The target is a DUF6916 domain-containing protein from Actinomycetota. Its binding site is a largely hydrophobic patch of β-strands bordered by loops.

Target sequence: MLDLGAATAADFLTHVGTAFARRDGTDLHLAAVTQHGPGAHREQFSLVFTTDADTLLPQGIQELSHPTLGDLALFLVPIGPGADGQHRYEAAFA

The starting minibinder, 64 residues long: SNLRDIPEEEVAELVRRILRERFGITSPGYVEFFTKLLRGEAEEVPQTRLIREIFQDFIIELLR

Here is the predicted structure of the unmutated complex.
């Protein structure tokens, strides 16, 4: 299980394009990793996830599972649709 | 001091400034989340360990 308190952008970069599953079977796809640089206590970076246009998730904690990364509890913030109409969400690590 | 005595809008404005200037976070949802954390109305998760730094900066800004 990945320690989210110590996670880095590198832990996620190779997983761009993969699905993170919710218990109800809805998938979130990791679309991007944005690196903001070093912070006082940890690397600052953000993940952007997407869902299909017909699936909108509320702001809040999403409990996800990933075949390689295991179980994750991520606070996701909706940030508006992308160019293709998918819903986008940010998970900020800082 | 008791952060519940400070108007929520004032807390949020300071949080927004701190998040933008110190951490590069501009999403309104994160402003709301950390505002609630400072007011004791939300639980911290490992992903968002910033709360200690935000709290320190928030106190400094209040005393200015």
């Amino acid at each position: 299980m990945l320690d989210l308190g110590a996670a880095t952008a590198a832990d996620f970069l190779t997983h761009v394009g993969t699905a993170f599953a919710r218990r109800d079977g809805t998938d979130l796809h990791l679309a991007a990793v944005t690196q903001h640089g070093p912070g006082a206590h940890r690397e600052q970076f953000s993940l952007v996830f997407t869902t299909d246009a017909d699936t909108l998730l509320p702001q809040g904690i999403q409990e996800l599972s990933h075949p390689t990364l295991g179980d994750l509890a991520l606070f996701l913030v909706p940030i508006g649709p992308g160019a293709d109409g998918q819903h986008r969400y940010e998970a900020a690590f800082a | 001091s008791n952060l519940r005595d400070i108007p929520e809008e004032e807390v949020a404005e300071l949080v927004r400034r701190i998040l933008r200037e110190r951490f590069g976070i501009t999403s309104p949802g994160y402003v709301e989340f950390f505002t609630k954390l400072l007011r004791g109305e939300a639980e911290e998760v490992p992903q968002t360990r910033l709360i200690r730094e935000i709290f320190q900066d928030f106190i400094i800004e209040l005393l200015r």

Binder helices 2 and 3 meet the target's strands around F75, V77 and E90 to F93, with target loop residues H41, R42 and Q59 nearby. Every structure and outcome here is computed, with designs judged at their predicted interface, and none is measured. Each design mutates the parent sequence, meaning the best-ranked binder so far.

## Design 1: G29->A

G29, in binder helix 2, only grazes the target's Q59 and V77. With alanine there, predicted affinity decreases. The binder has no reliable placement, so the cause is uncertain, but even a methyl group may crowd this spot.

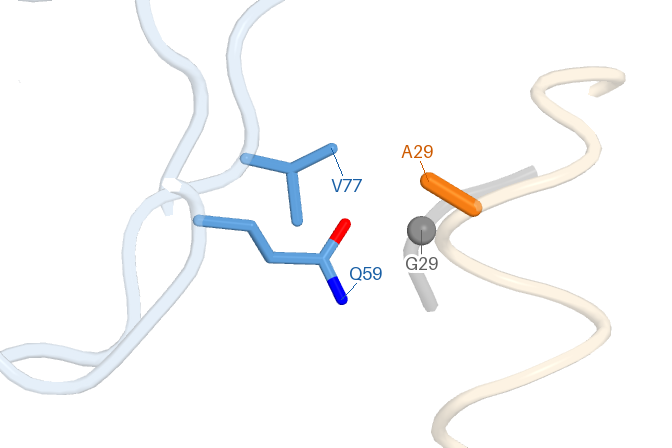
G29->A, with the old residue in gray, the new side chain in orange, and target residues Q59 and V77 in blue. Each close-up shows one of several predicted models, with close polar atoms joined by dashes; the text follows the consensus of the predictions, so the two can differ.

## Design 2: V45->K + Q47->R

The binder's loop residue V45 rests against target I61. Q47, in helix 3, hydrogen-bonds to the target backbone at F75 and A92 and contacts F75 and F93. The design ranks lower, with no clear binding pose. Two long, positive side chains plausibly suit this nonpolar surface poorly, though either could be responsible.

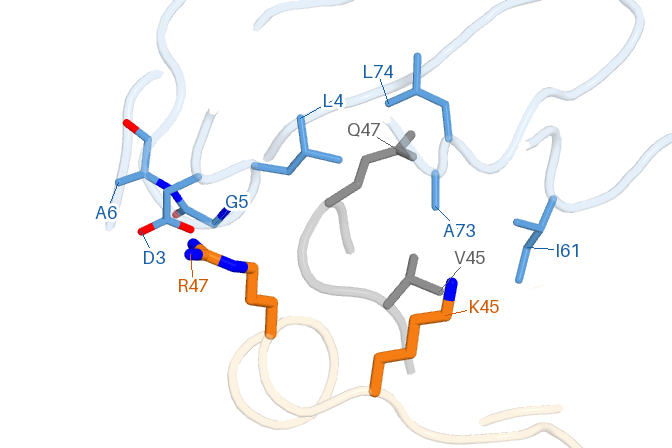
V45->K + Q47->R overlaid on the parent's pose, near target L4, I61, A73 and L74.

## Design 3: E32->D + Q47->G

E32, in binder helix 2, has no consistent target partner, while Q47 bonds to the target backbone. The result is a predicted loss. The new pose is uncertain, but glycine cannot supply glutamine's side-chain hydrogen bonds, making it the likelier cause.

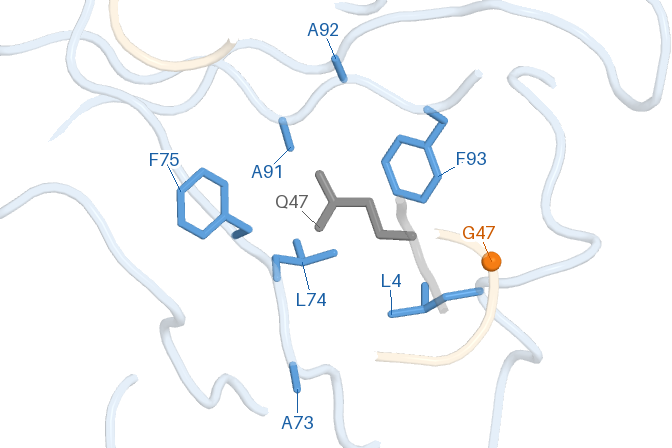
Q47->G overlaid on the parent's pose, near target F75, A92 and F93.

## Design 4: Y30->A + L50->D

Y30, in binder helix 2, lies across target F75, V77 and E90 to A92, hydrogen-bonding to the backbone of F75, E90 and A92. L50, in helix 3, touches target A94. Predicted affinity decreases, and no dependable pose emerges. Losing the ring and adding a charge beside nonpolar surface could both contribute.

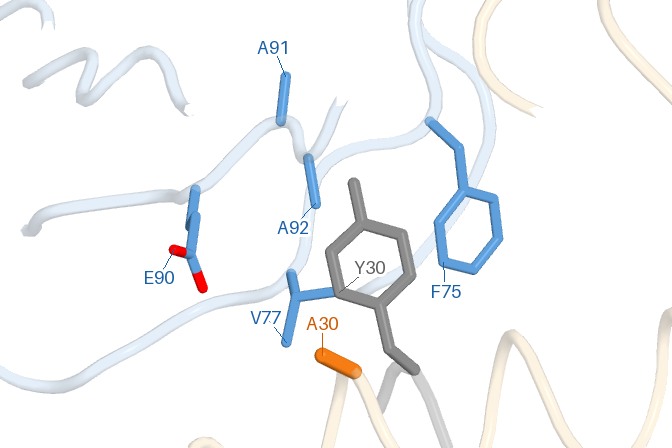
Y30->A beside target F75, V77 and E90 to A92.

## Design 5: E53->S + L63->Q

In binder helix 3, E53 leans on and hydrogen-bonds to target H41, while L63 makes no lasting contact. Predicted affinity is essentially unchanged, and the parent sequence stays. Serine still bonds to H41, suggesting that a small polar group can stand in for glutamate.

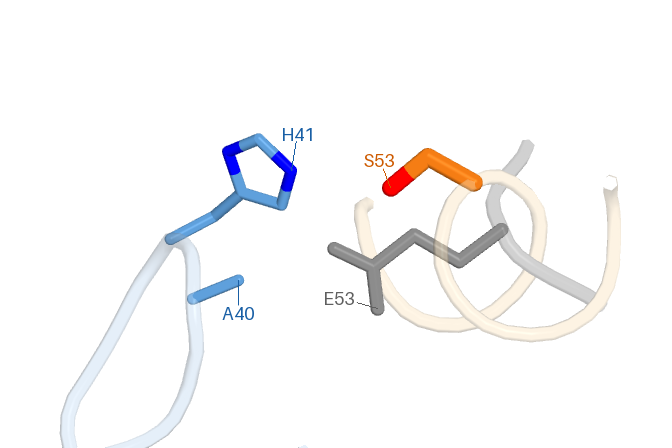
E53->S beside target A40 and H41.

## Design 6: Y30->F + E53->T

The binder's Y30 keeps its ring but gives up the hydroxyl that bonds to the target backbone, and E53, the partner of target H41, becomes threonine. This design ranks lower and cannot be placed with confidence. Since position 53 tolerates serine, the missing hydroxyl is the stronger suspect.

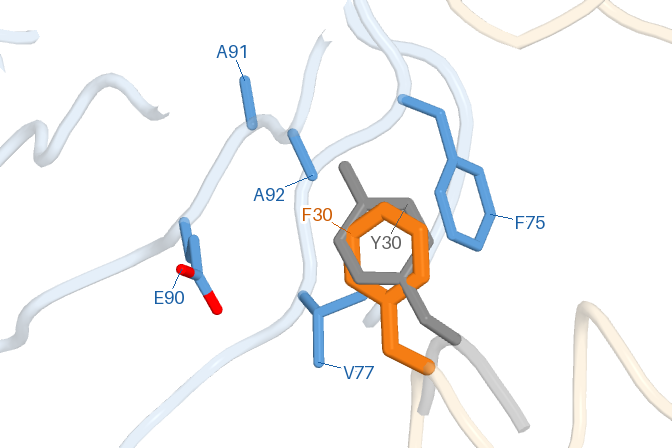
Y30->F beside target F75, V77 and E90 to A92.

## Design 7: Y30->L

Here the only mutation is at binder Y30, which both covers and bonds to the target's strands. Leucine brings a predicted loss and leaves the pose unresolved. Hydrophobic character alone seems insufficient, as leucine has neither a flat ring nor a hydrogen-bonding tip.

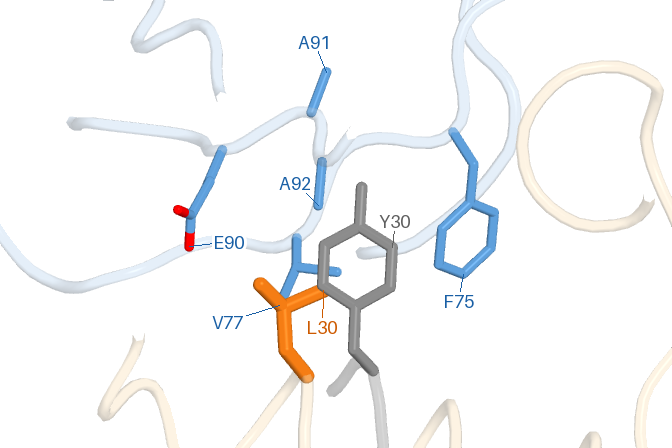
Y30->L with target F75, V77 and E90 to A92.

## Design 8: G29->I

The binder's G29, in light contact with target Q59 and V77, takes a branched side chain. Predicted affinity decreases, with no settled pose. Together with the alanine result, this suggests that helix 2 approaches the target too closely to fit a side chain here.

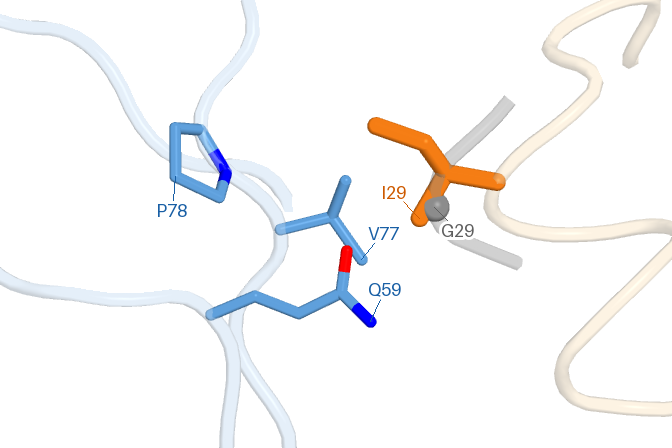
G29->I beside target Q59, V77 and P78.

## Design 9: F33->Y + F55->L

F33, in binder helix 2, sits against target F75, and F55, in helix 3, has no regular target contact. The pair gives a large predicted gain and becomes the parent sequence.

Y33 still meets F75, and L55 stays off the target. Elsewhere, binder E43 now contacts target I61, and binder L50 contacts target R42. The helices may settle differently against the site, but neither mutation can be credited alone.

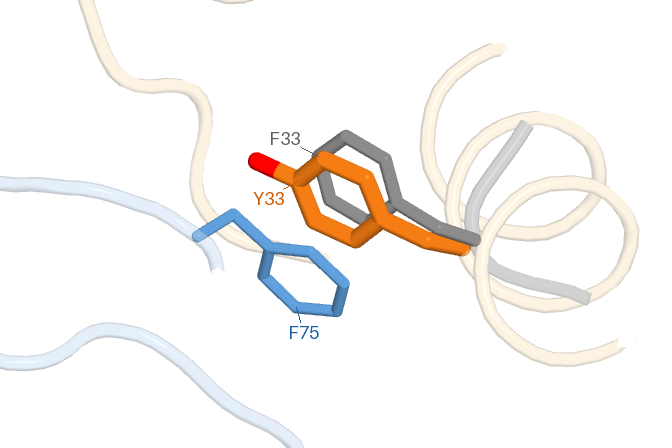
F33->Y beside target F75.

## Design 10: F23->Y + L55->W

F23, in binder helix 1, rests on target A94, while L55 has no steady target partner. The design ranks far lower.

Y23 touches target Q44 and A94, but the binder's R22 loses its backbone hydrogen bond to Q44, and its P46 loses contact with target L4. W55 remains outside the interface, so its bulk may distort the binder, or the new hydroxyl may disturb the region around Q44.

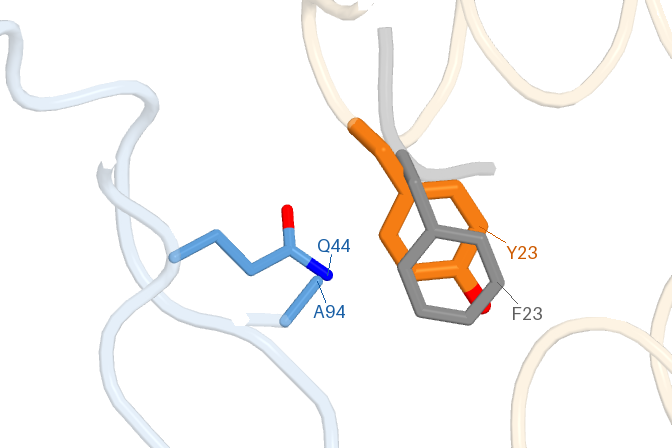
F23->Y beside target Q44 and A94.

## Design 11: F23->V + E43->W

The binder's F23 contacts target A94, and its loop residue E43 contacts target I61. Replacing both produces a predicted loss. V23 only brushes target H36, Q44 and A94, and W43 finds no stable partner. Binder I51 gains contact with target F93, apparently too little to offset the lost packing.

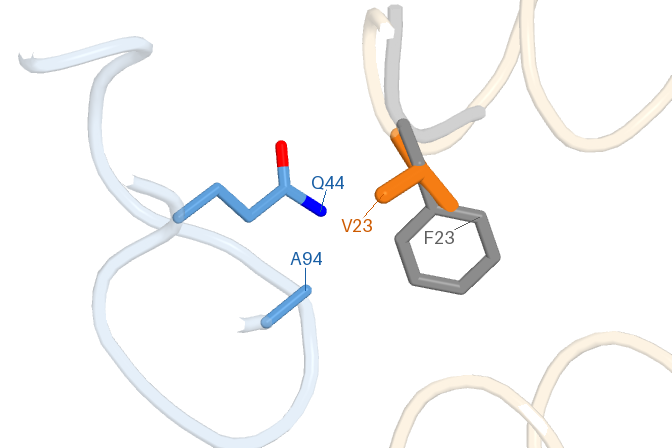
F23->V beside target Q44 and A94.

## Design 12: T48->V + I54->T

In binder helix 3, T48 skims target A92 and I54 presses against target H41. Predicted affinity increases, and both mutations join the parent sequence.

V48 has no persistent target contact and T54 only grazes H41, so the contacts do not explain the gain. The swap in polarity might suit the binder's own fold.

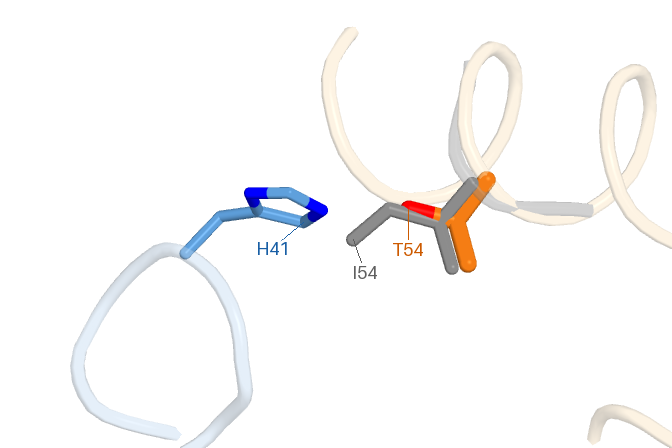
I54->T beside target H41.

## Design 13: Y33->F + L50->E

Binder Y33 lies against target F75, and binder L50 against target R42. The outcome is a large predicted loss, although both new residues keep those partners. Glutamate might seem a natural match for arginine, but leucine may fit its nonpolar stem better. Losing the Y33 hydroxyl could also matter.

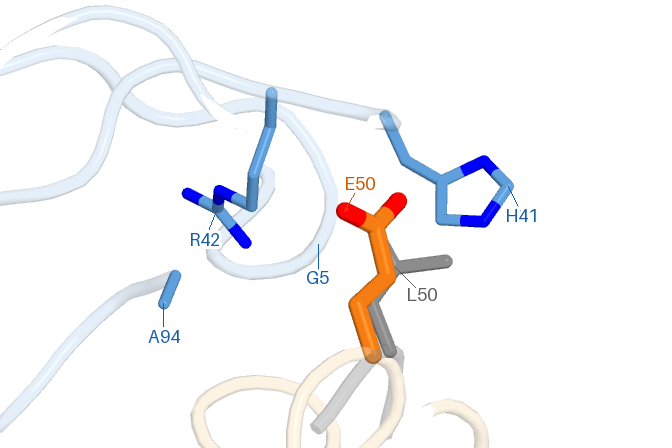
L50->E among target G5, H41, R42 and A94.

## Design 14: Q47->L + I51->V

In binder helix 3, Q47 contacts target L74 and F93 and bonds to the backbone of F75 and A92, while I51 touches target A94. Predicted affinity decreases sharply, and the pose becomes unreliable. Leucine, like arginine and glycine, lacks the amide that probably satisfies the target's backbone here, though trimming I51 may add to the loss.

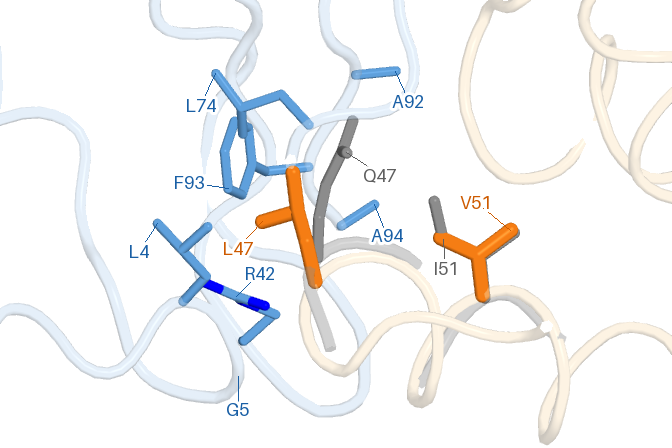
Q47->L + I51->V overlaid on the parent's pose, near target L74 and A92 to A94.

## Design 15: Y30->K + E32->L

Binder Y30 spans the target's strands, and in this parent sequence E32 hydrogen-bonds to target Q59. The design ranks far lower, without a trustworthy pose. Flexible, charged lysine is probably a poor substitute for tyrosine, and leucine's side chain cannot bond to Q59.

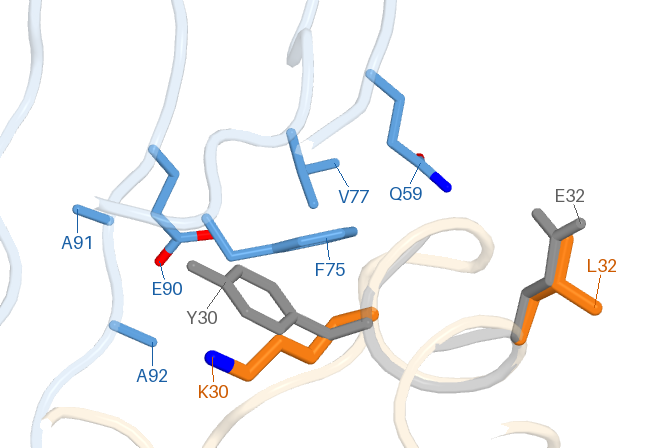
Y30->K + E32->L overlaid on the parent's pose, near target Q59, F75, V77 and E90.

## Design 16: S27->L

S27, in the binder loop before helix 2, hydrogen-bonds to target E90. The leucine design ranks higher and becomes the parent sequence.

L27 lightly touches target V77, I79 and E90. Binder Y30 gains a hydrogen bond to E90, and the backbone of binder G29 gains one to target Q59. In exchange, the binder loses Y30's bond to the F75 backbone, R22's backbone bond to Q44 and I25's contact with A92. Removing serine may free E90 to pair with tyrosine.

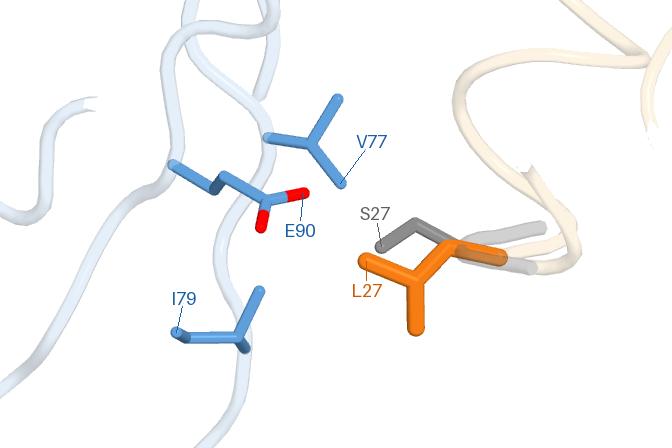
S27->L beside target V77, I79 and E90.

## Design 17: V45->M + V48->M

Binder V45 rests on target I61, and binder V48 now just reaches target F75. Two methionines bring a large predicted loss, with no well-defined pose. The longer side chains may crowd the interface around the binder's Q47.

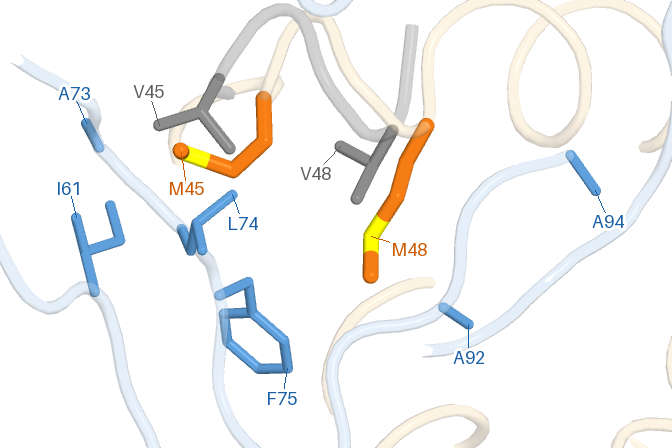
V45->M + V48->M near target I61, L74, F75 and A92.

## What the predictions favor

The best overall is design 16, which ranks far higher than the start and has a confidently predicted interface. It carries S27->L + F33->Y + T48->V + I54->T + F55->L.

Final sequence: SNLRDIPEEEVAELVRRILRERFGITLPGYVEYFTKLLRGEAEEVPQVRLIRETLQDFIIELLR

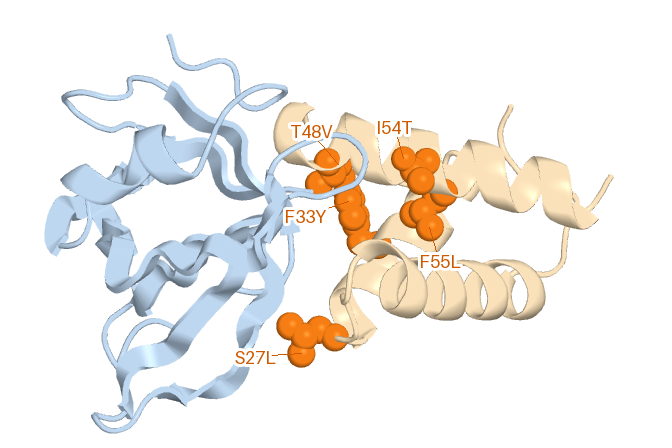
The final complex, with the target in pale blue, the binder in pale orange and side chains that differ from the start as orange spheres.

The predictions favor a binder that hydrogen-bonds to the target's strand backbone while covering the nonpolar surface around it. Tyrosine at binder position 30 and glutamine at 47 do both. Every design replacing either ranks lower, although Q47 is never mutated alone.

Around them, the favored binder has aromatic rings at 23 and 33, against target A94 and F75 respectively. Its aliphatic V45, L50 and I51 meet target I61, R42 and A94. Leucine is preferred over serine at binder position 27, and 53 tolerates serine. Y33 with L55, and V48 with T54, are supported only as pairs.

The predictions argue against adding a side chain at binder position 29 or giving up the ring or hydroxyl at 30. Less firmly, because the mutations come in pairs, they disfavor charge at 45 or 50, methionines at 45 and 48, and tryptophan at 43 or 55.